Substitutions in a minibinder against an EfeO-type cupredoxin-like protein

The target was an EfeO-type cupredoxin-like domain-containing protein from Gammaproteobacteria.

Target sequence: MKAFFALLGLSVLAMNVQAETHHVEIKKYKFIPQHIEINAGDTVVWTNKEKRQYHSVWFKSLNPEEPEYVFPDETVTMTFNDAGELNYECGPHPEMTGSVSVVK

Starting binder sequence: QITVTITFKDANGRQQQAQQPLQQSRAARIAQDARAIARLRRLLLRMLAEGDDDEEARREVIEGLQRVQQRLRERLQQQ

Predicted starting complex, target first:
Amino acid sequence: MKAFFALLGLSVLAMNVQAETHHVEIKKYKFIPQHIEINAGDTVVWTNKEKRQYHSVWFKSLNPEEPEYVFPDETVTMTFNDAGELNYECGPHPEMTGSVSVVK
Amino acid sequence: QITVTITFKDANGRQQQAQQPLQQSRAARIAQDARAIARLRRLLLRMLAEGDDDEEARREVIEGLQRVQQRLRERLQQQ
């Protein structure tokens, strides 16, 4: 009597936790979308879509000095590793505001 | 921890990056202001060359130049 052993292949798909990239457009003196929710480890890319105006993405809670400006067709890229709500504004245009909510 | 990267095109059309840590030395901030002045001047010259009639945008660039130049002067006077 011969027992046939079926080999059970356990396929464990390695679920890679992949950082995602989110996009915010800077145009018409606004951050679009103004408010975003992302996961810790994700990246946000701001793109200046203005034809003739410079801006900045300034998180005053993280940096008391104004950051480098972003000119037409330029981008600013930031990676957020810690949970929290972070508000920002444009330095030259403080009425231009936005936020990044970083969830676990 | 946040790392700031700005992507732009240089005079030859090549895409370049500048990284800016959130905490910068006085020397790095002086260099940032000098770059900002040069880039604002270039934007203004482009607006003038293209016959741009957006007076408010042009005024804001000129005011930005004045503001950064004053900030650079103040940083250079710090001990």

All structures were computed, and every effect on binding was judged from how a structure prediction model scored the interface, with nothing measured.

The first variant, V4I, scored about the same as the starting design, which remained the parent sequence. Valine and isoleucine at this position in the binder's first strand both rested against target M78, so the extra methyl group found no new partner.

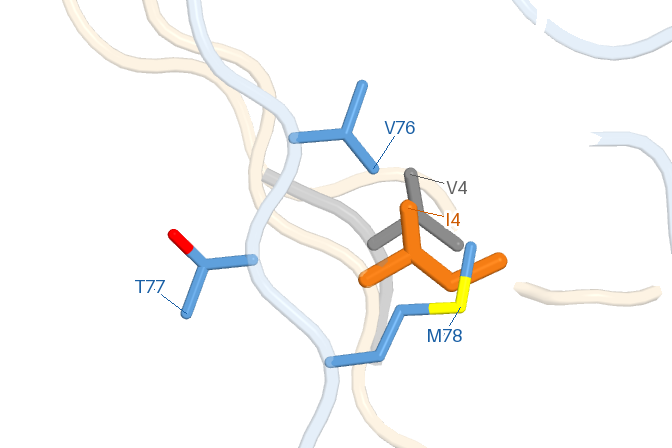
V4I beside target V76, T77 and M78, with the old side chain in gray, the new one in orange and target residues in blue. Each close-up shows one of several predicted models, with close polar atoms joined by dashes; the discussion ignores those that don't recur across predictions.

E50Y also left the score essentially unchanged and was not kept. The glutamate, in the binder's first helix, only grazed target R52, as did the tyrosine. The position was probably too peripheral for either a charge or a ring to matter.

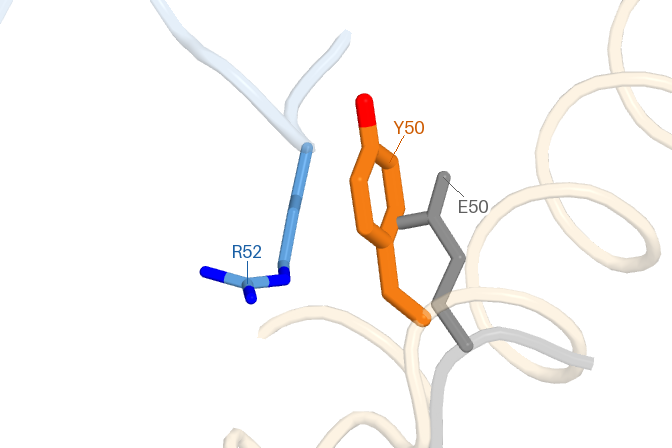
E50Y near target R52.

R67Y scored below the parent sequence and was dropped. From the binder's second helix, the arginine had hydrogen-bonded to target Y54. Tyrosine lost that bond and made only marginal contact with target E66 and Y69, suggesting that a rigid ring could not replace a long, flexible donor.

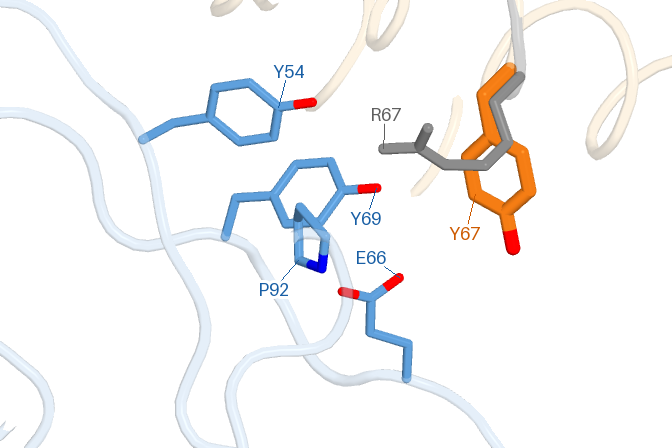
R67Y with target Y54, E66, Y69 and P92.

L22I+L40K scored far below the parent sequence and was discarded. At binder loop position 22, isoleucine kept the backbone hydrogen bond to target N63 and added contact with target L62. In the first helix, L40 had lain against target Y54 and F71. Lysine retained both, reached target Y69 and hydrogen-bonded to Y54, while binder R67 lost its own bond to that tyrosine. Burying a charge among aromatic rings was a plausible cost, although neither substitution was tested alone.

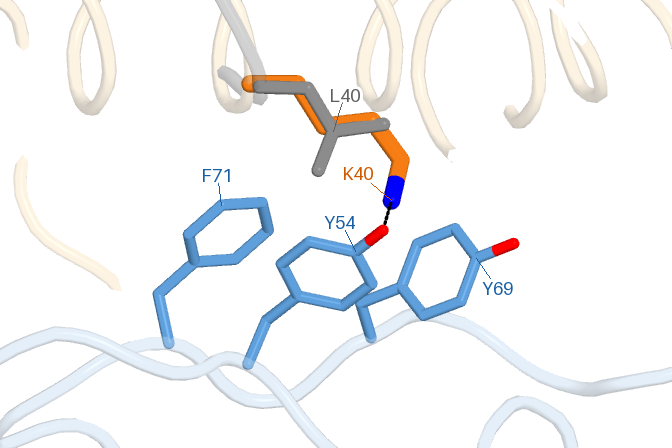
L40K among target Y54, Y69 and F71.

E60L scored above the parent sequence and replaced it. The glutamate, in the second helix, had hydrogen-bonded to target Y29, Q53 and H93, whereas leucine kept only nonpolar contact with Y29. Elsewhere, binder L43 met target Q53, binder A57 formed a backbone hydrogen bond to the same residue, and binder R67 gained a salt bridge with target E66, though binder V61 drew back from target Y54. The glutamate's bonds may not have repaid the cost of stripping water from its charge, or leucine may have let the helices settle more favorably.

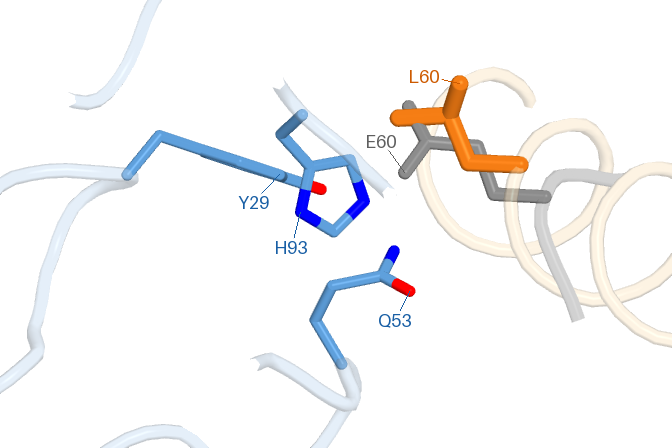
E60L with target Y29, Q53 and H93.

F8I scored level with the new parent sequence and was not retained. The phenylalanine, in the first strand, had only brushed target T75. Isoleucine lay against target E68 and E74, acidic residues that presumably offered a hydrocarbon little, and binder L22 lost contact with target L62.

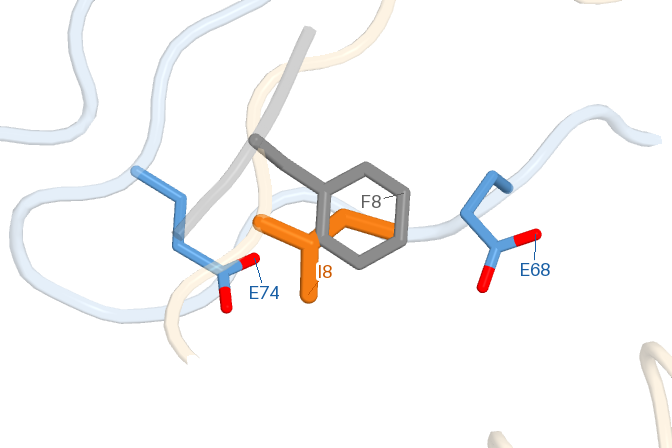
F8I near target E68 and E74, with the old binder superimposed on the new pose.

With L43Q+V61Y, the score fell below that of the parent sequence, and both substitutions were dropped. L43, in the first helix, had touched target R52, Q53 and F71, of which glutamine kept only F71. In the second helix, tyrosine replaced a loosely engaged valine, bonded to the backbone of target R52 and leaned on target Y54 and F71. Binder L60 gained contacts with target Q53 and Y54, but binder A57 lost its bond to Q53. Either lost nonpolar contact at 43 or crowding at 61 could have been responsible.

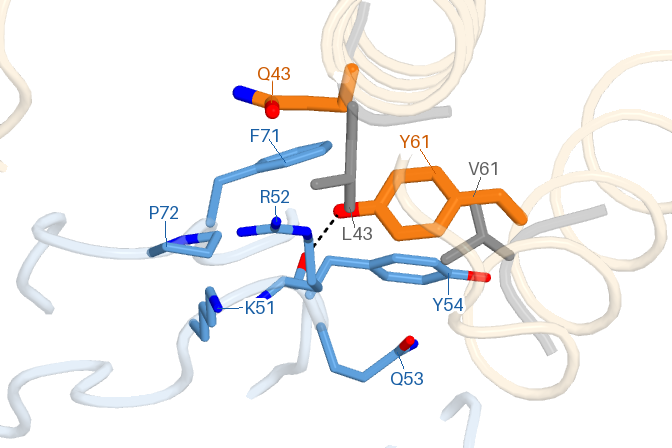
L43Q+V61Y with target R52, Q53, Y54 and F71.

I6D+T7S made no appreciable difference to the score and was set aside. Both original strand residues had been only loosely in touch with the target. Aspartate contacted target M78, and serine formed a backbone-to-backbone hydrogen bond with target T77, a type of bond that requires no particular side chain.

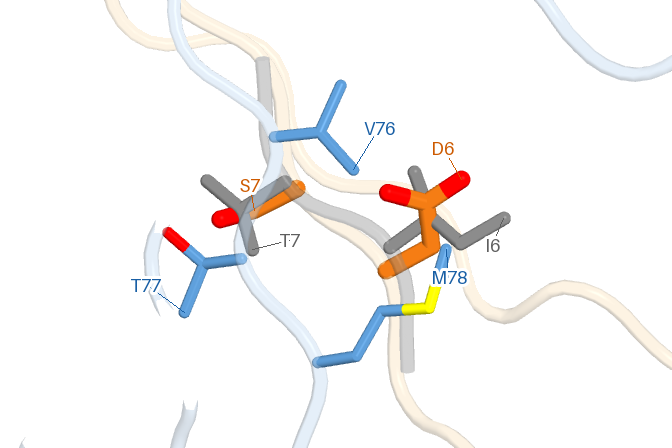
I6D+T7S along target V76, T77 and M78.

K9R+L40F scored on a par with the parent sequence, which stayed in place. In the strand, arginine turned a faint contact with target E74 into a backbone hydrogen bond. Phenylalanine at 40 added target Y69 to the leucine's partners, Y54 and F71. However, binder L43 lost target R52 and Q53, and binder A57 lost its bond to Q53, so gains and losses may have cancelled. The aromatic patch appeared to tolerate a ring better than a charge.

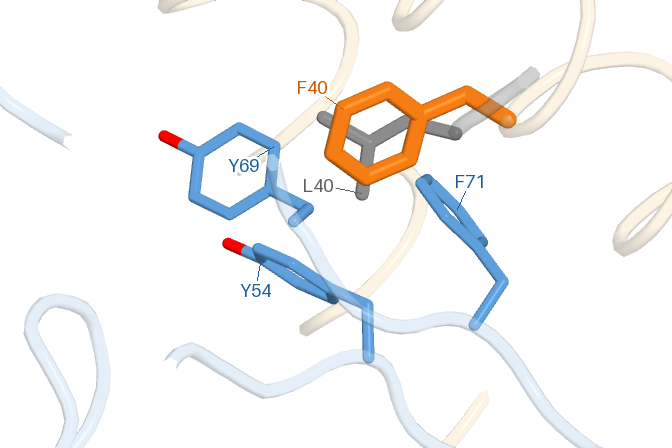
L40F among target Y54, Y69 and F71.

T7I+F8Y likewise scored about the same and was not adopted. Where the original strand residues had made only glancing contacts, isoleucine paired its backbone with that of target T75 and tyrosine rested on target E74. This stretch of the binder seemed fairly indifferent to its side chains.

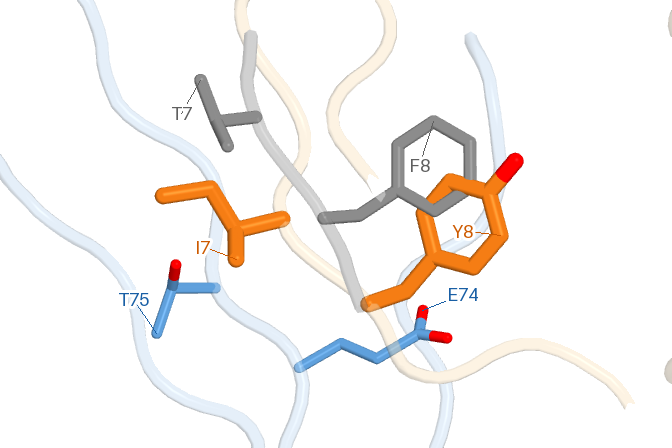
T7I+F8Y beside target E74 and T75, with the old binder overlaid on the new pose.

For I2V, the score held steady and the parent sequence was kept. Isoleucine in the binder's N-terminal loop had contacted target L62, and the smaller valine also reached target M78 and F80. Binder L22 lost its contact with L62, which may have offset any benefit.

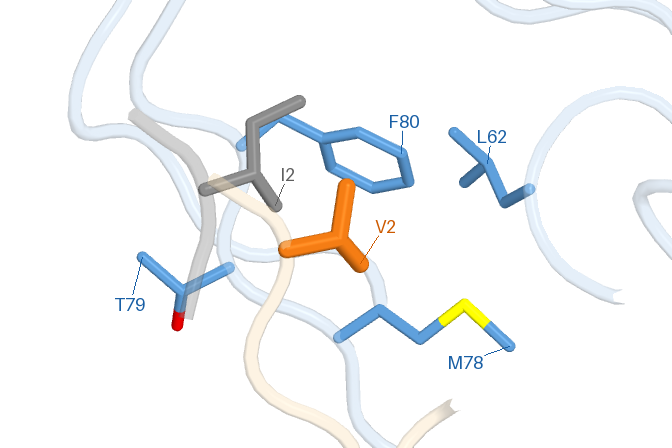
I2V with target L62, M78 and F80, the old binder superimposed on the new pose.

D10K+V61H scored far below the parent sequence and was rejected. Neither residue at strand position 10 had a lasting contact with the target. Histidine at 61 bonded to the backbone of target R52 and pressed against target Q53 and Y54, all of which valine had merely skimmed. Binder R29 gained a salt bridge with target E65, but binder L43 and A57 lost their hold on Q53, and binder L22 left target L62. As with the earlier tyrosine, a large polar ring at 61 may have displaced its neighbors, though an effect of the charge reversal at 10 could not be excluded.

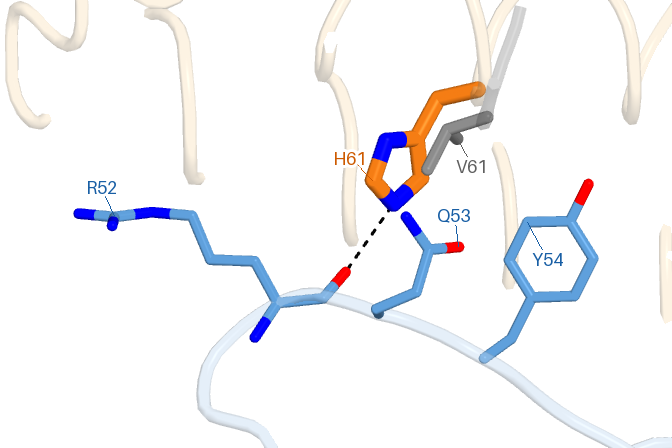
V61H with target R52, Q53 and Y54.

L22F roughly matched the parent sequence in score and was not carried forward. The loop leucine had touched target L62, and the larger ring covered target N63 as well. At the same time, binder R67 lost its salt bridge with target E66 and a hydrogen bond to target Y69, possibly balancing the added contact.

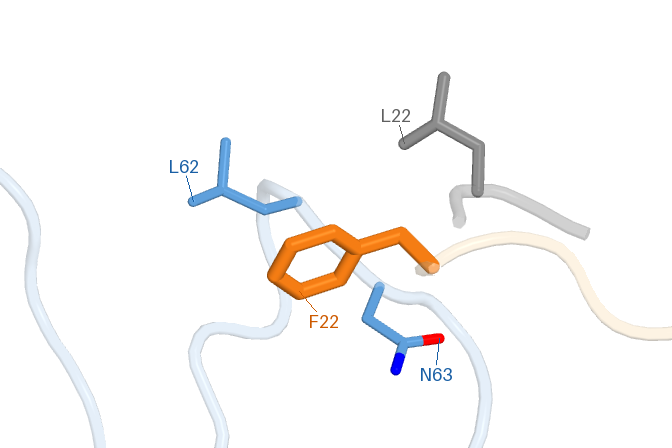
L22F beside target L62 and N63.

Q1G+Q20L scored above the parent sequence, and both substitutions were carried forward with E60L. Binder position 1 stayed only lightly in touch with target D82. In a binder loop, Q20 had lacked a stable partner, whereas leucine settled against target L62, which binder I2 and L22 gave up. Binder T3 also gained backbone pairing with target N81 and hydrogen bonds to target D82. The leucine-to-leucine contact may have helped, as may a more flexible terminus, but their contributions were not separated.

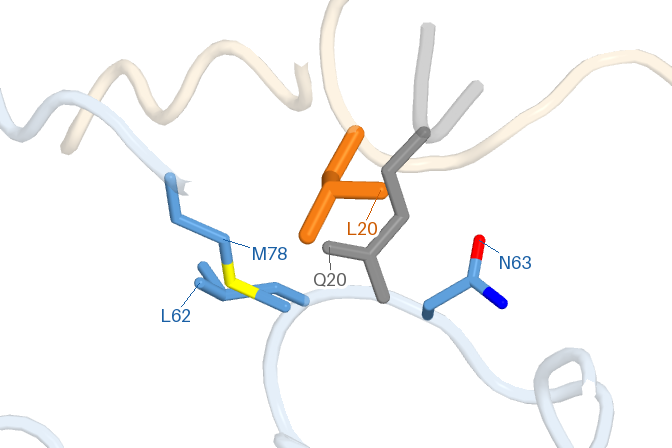
Q20L with target L62, N63 and M78.

L43R scored below this parent sequence and was dropped. Arginine kept the leucine's contacts with target R52 and F71, exchanged target Q53 for P72, and bonded to the backbone of target K51. Binder R46 lost its own bond to that backbone, so one donor simply replaced another. Added positive charge beside target K51 and R52 was probably less suitable than a nonpolar side chain.

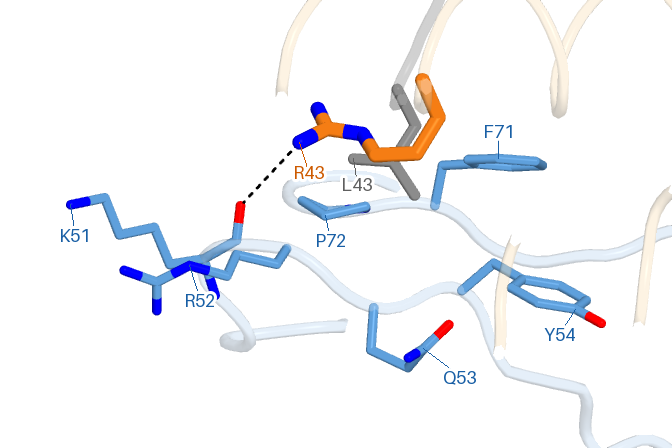
L43R with target K51, R52, Q53, F71 and P72.

D54W+V68W put the score far below that of the parent sequence, and neither substitution was kept. Tryptophan at loop position 54 lay against target R52, which the aspartate had scarcely reached. In the second helix, V68 had contacted target Y69, and its replacement spread over target P67, E68 and Y69, hydrogen-bonding to the last. Despite some gains elsewhere, binder A36 lost Y69, and binder P21 and L22 lost their interactions with target N63. The added bulk may have shifted the binder, although the loss could not be assigned to either tryptophan alone.

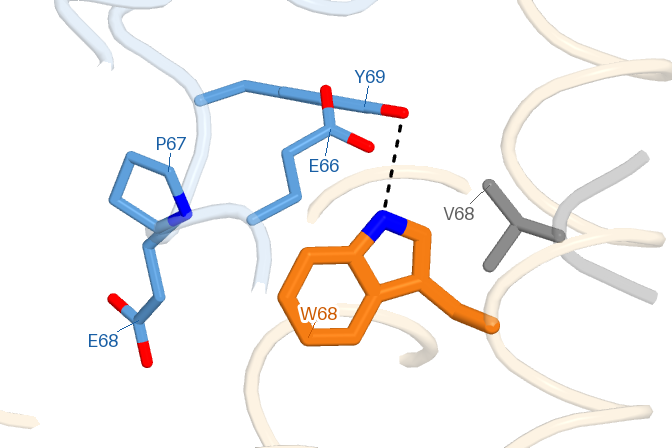
V68W against target E66, P67, E68 and Y69.

T5I scored neither clearly above nor below the parent sequence and was not kept. Threonine and isoleucine, both β-branched and suited to a strand, made the same backbone pairing with target T79, so the hydroxyl appeared dispensable.

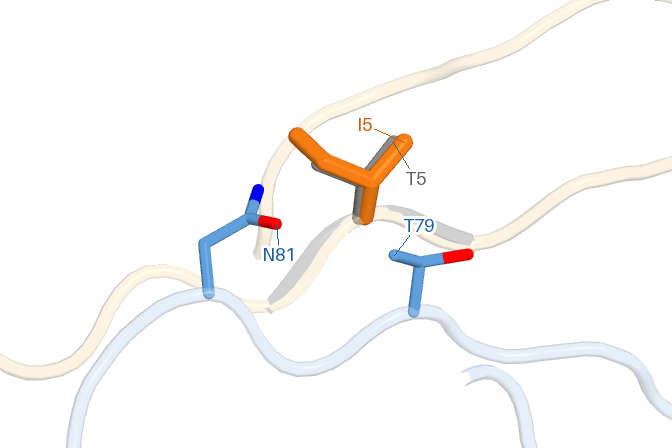
T5I beside target T79 and N81.

The best design overall was Q1G+Q20L+E60L, which scored far above the starting design and had a confidently predicted interface.

Final binder sequence: GITVTITFKDANGRQQQAQLPLQQSRAARIAQDARAIARLRRLLLRMLAEGDDDEEARRLVIEGLQRVQQRLRERLQQQ

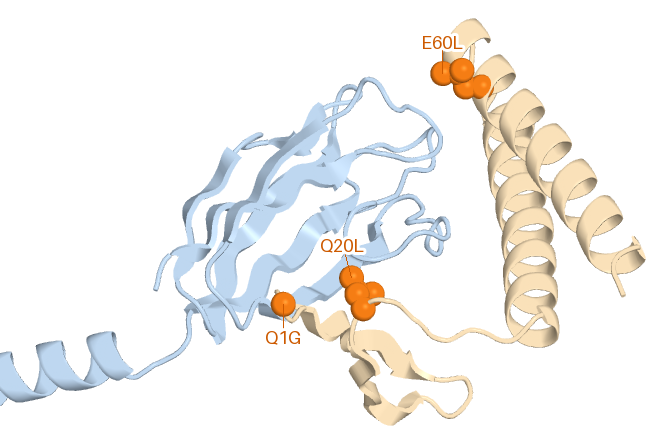
The final complex, with the target in pale blue, the binder in pale orange and the side chains changed from the start as orange spheres.

The predictions favored a binder that paired a strand with the target's and laid two helices across the neighboring loops. Binder positions 3, 5 and 7 bonded through their backbones to target N81, T79 and T77, and the strand tolerated varied side chains. Nonpolar residues at binder positions 4, 6 and 20 covered the patch formed by target L62, M78 and F80. On the helices, the preferred design had leucine at 40, 43 and 60 against target Y54, F71 and Y29, and small side chains at 36 and 68 against target Y69. Binder R35, R39, R71 and R75 met the target's acidic E65, E66, E68 and E74, and arginine was preferred to tyrosine at 67, beside target Y54.

The predictions argued against glutamate at binder position 60 and arginine at 43. Less certainly, because the evidence came from paired substitutions, they also disfavored lysine at 40, glutamine at 43 and large rings at 61 or 68. Extra contacts at a substituted position were a poor guide to predicted binding, as they often came at the expense of contacts elsewhere.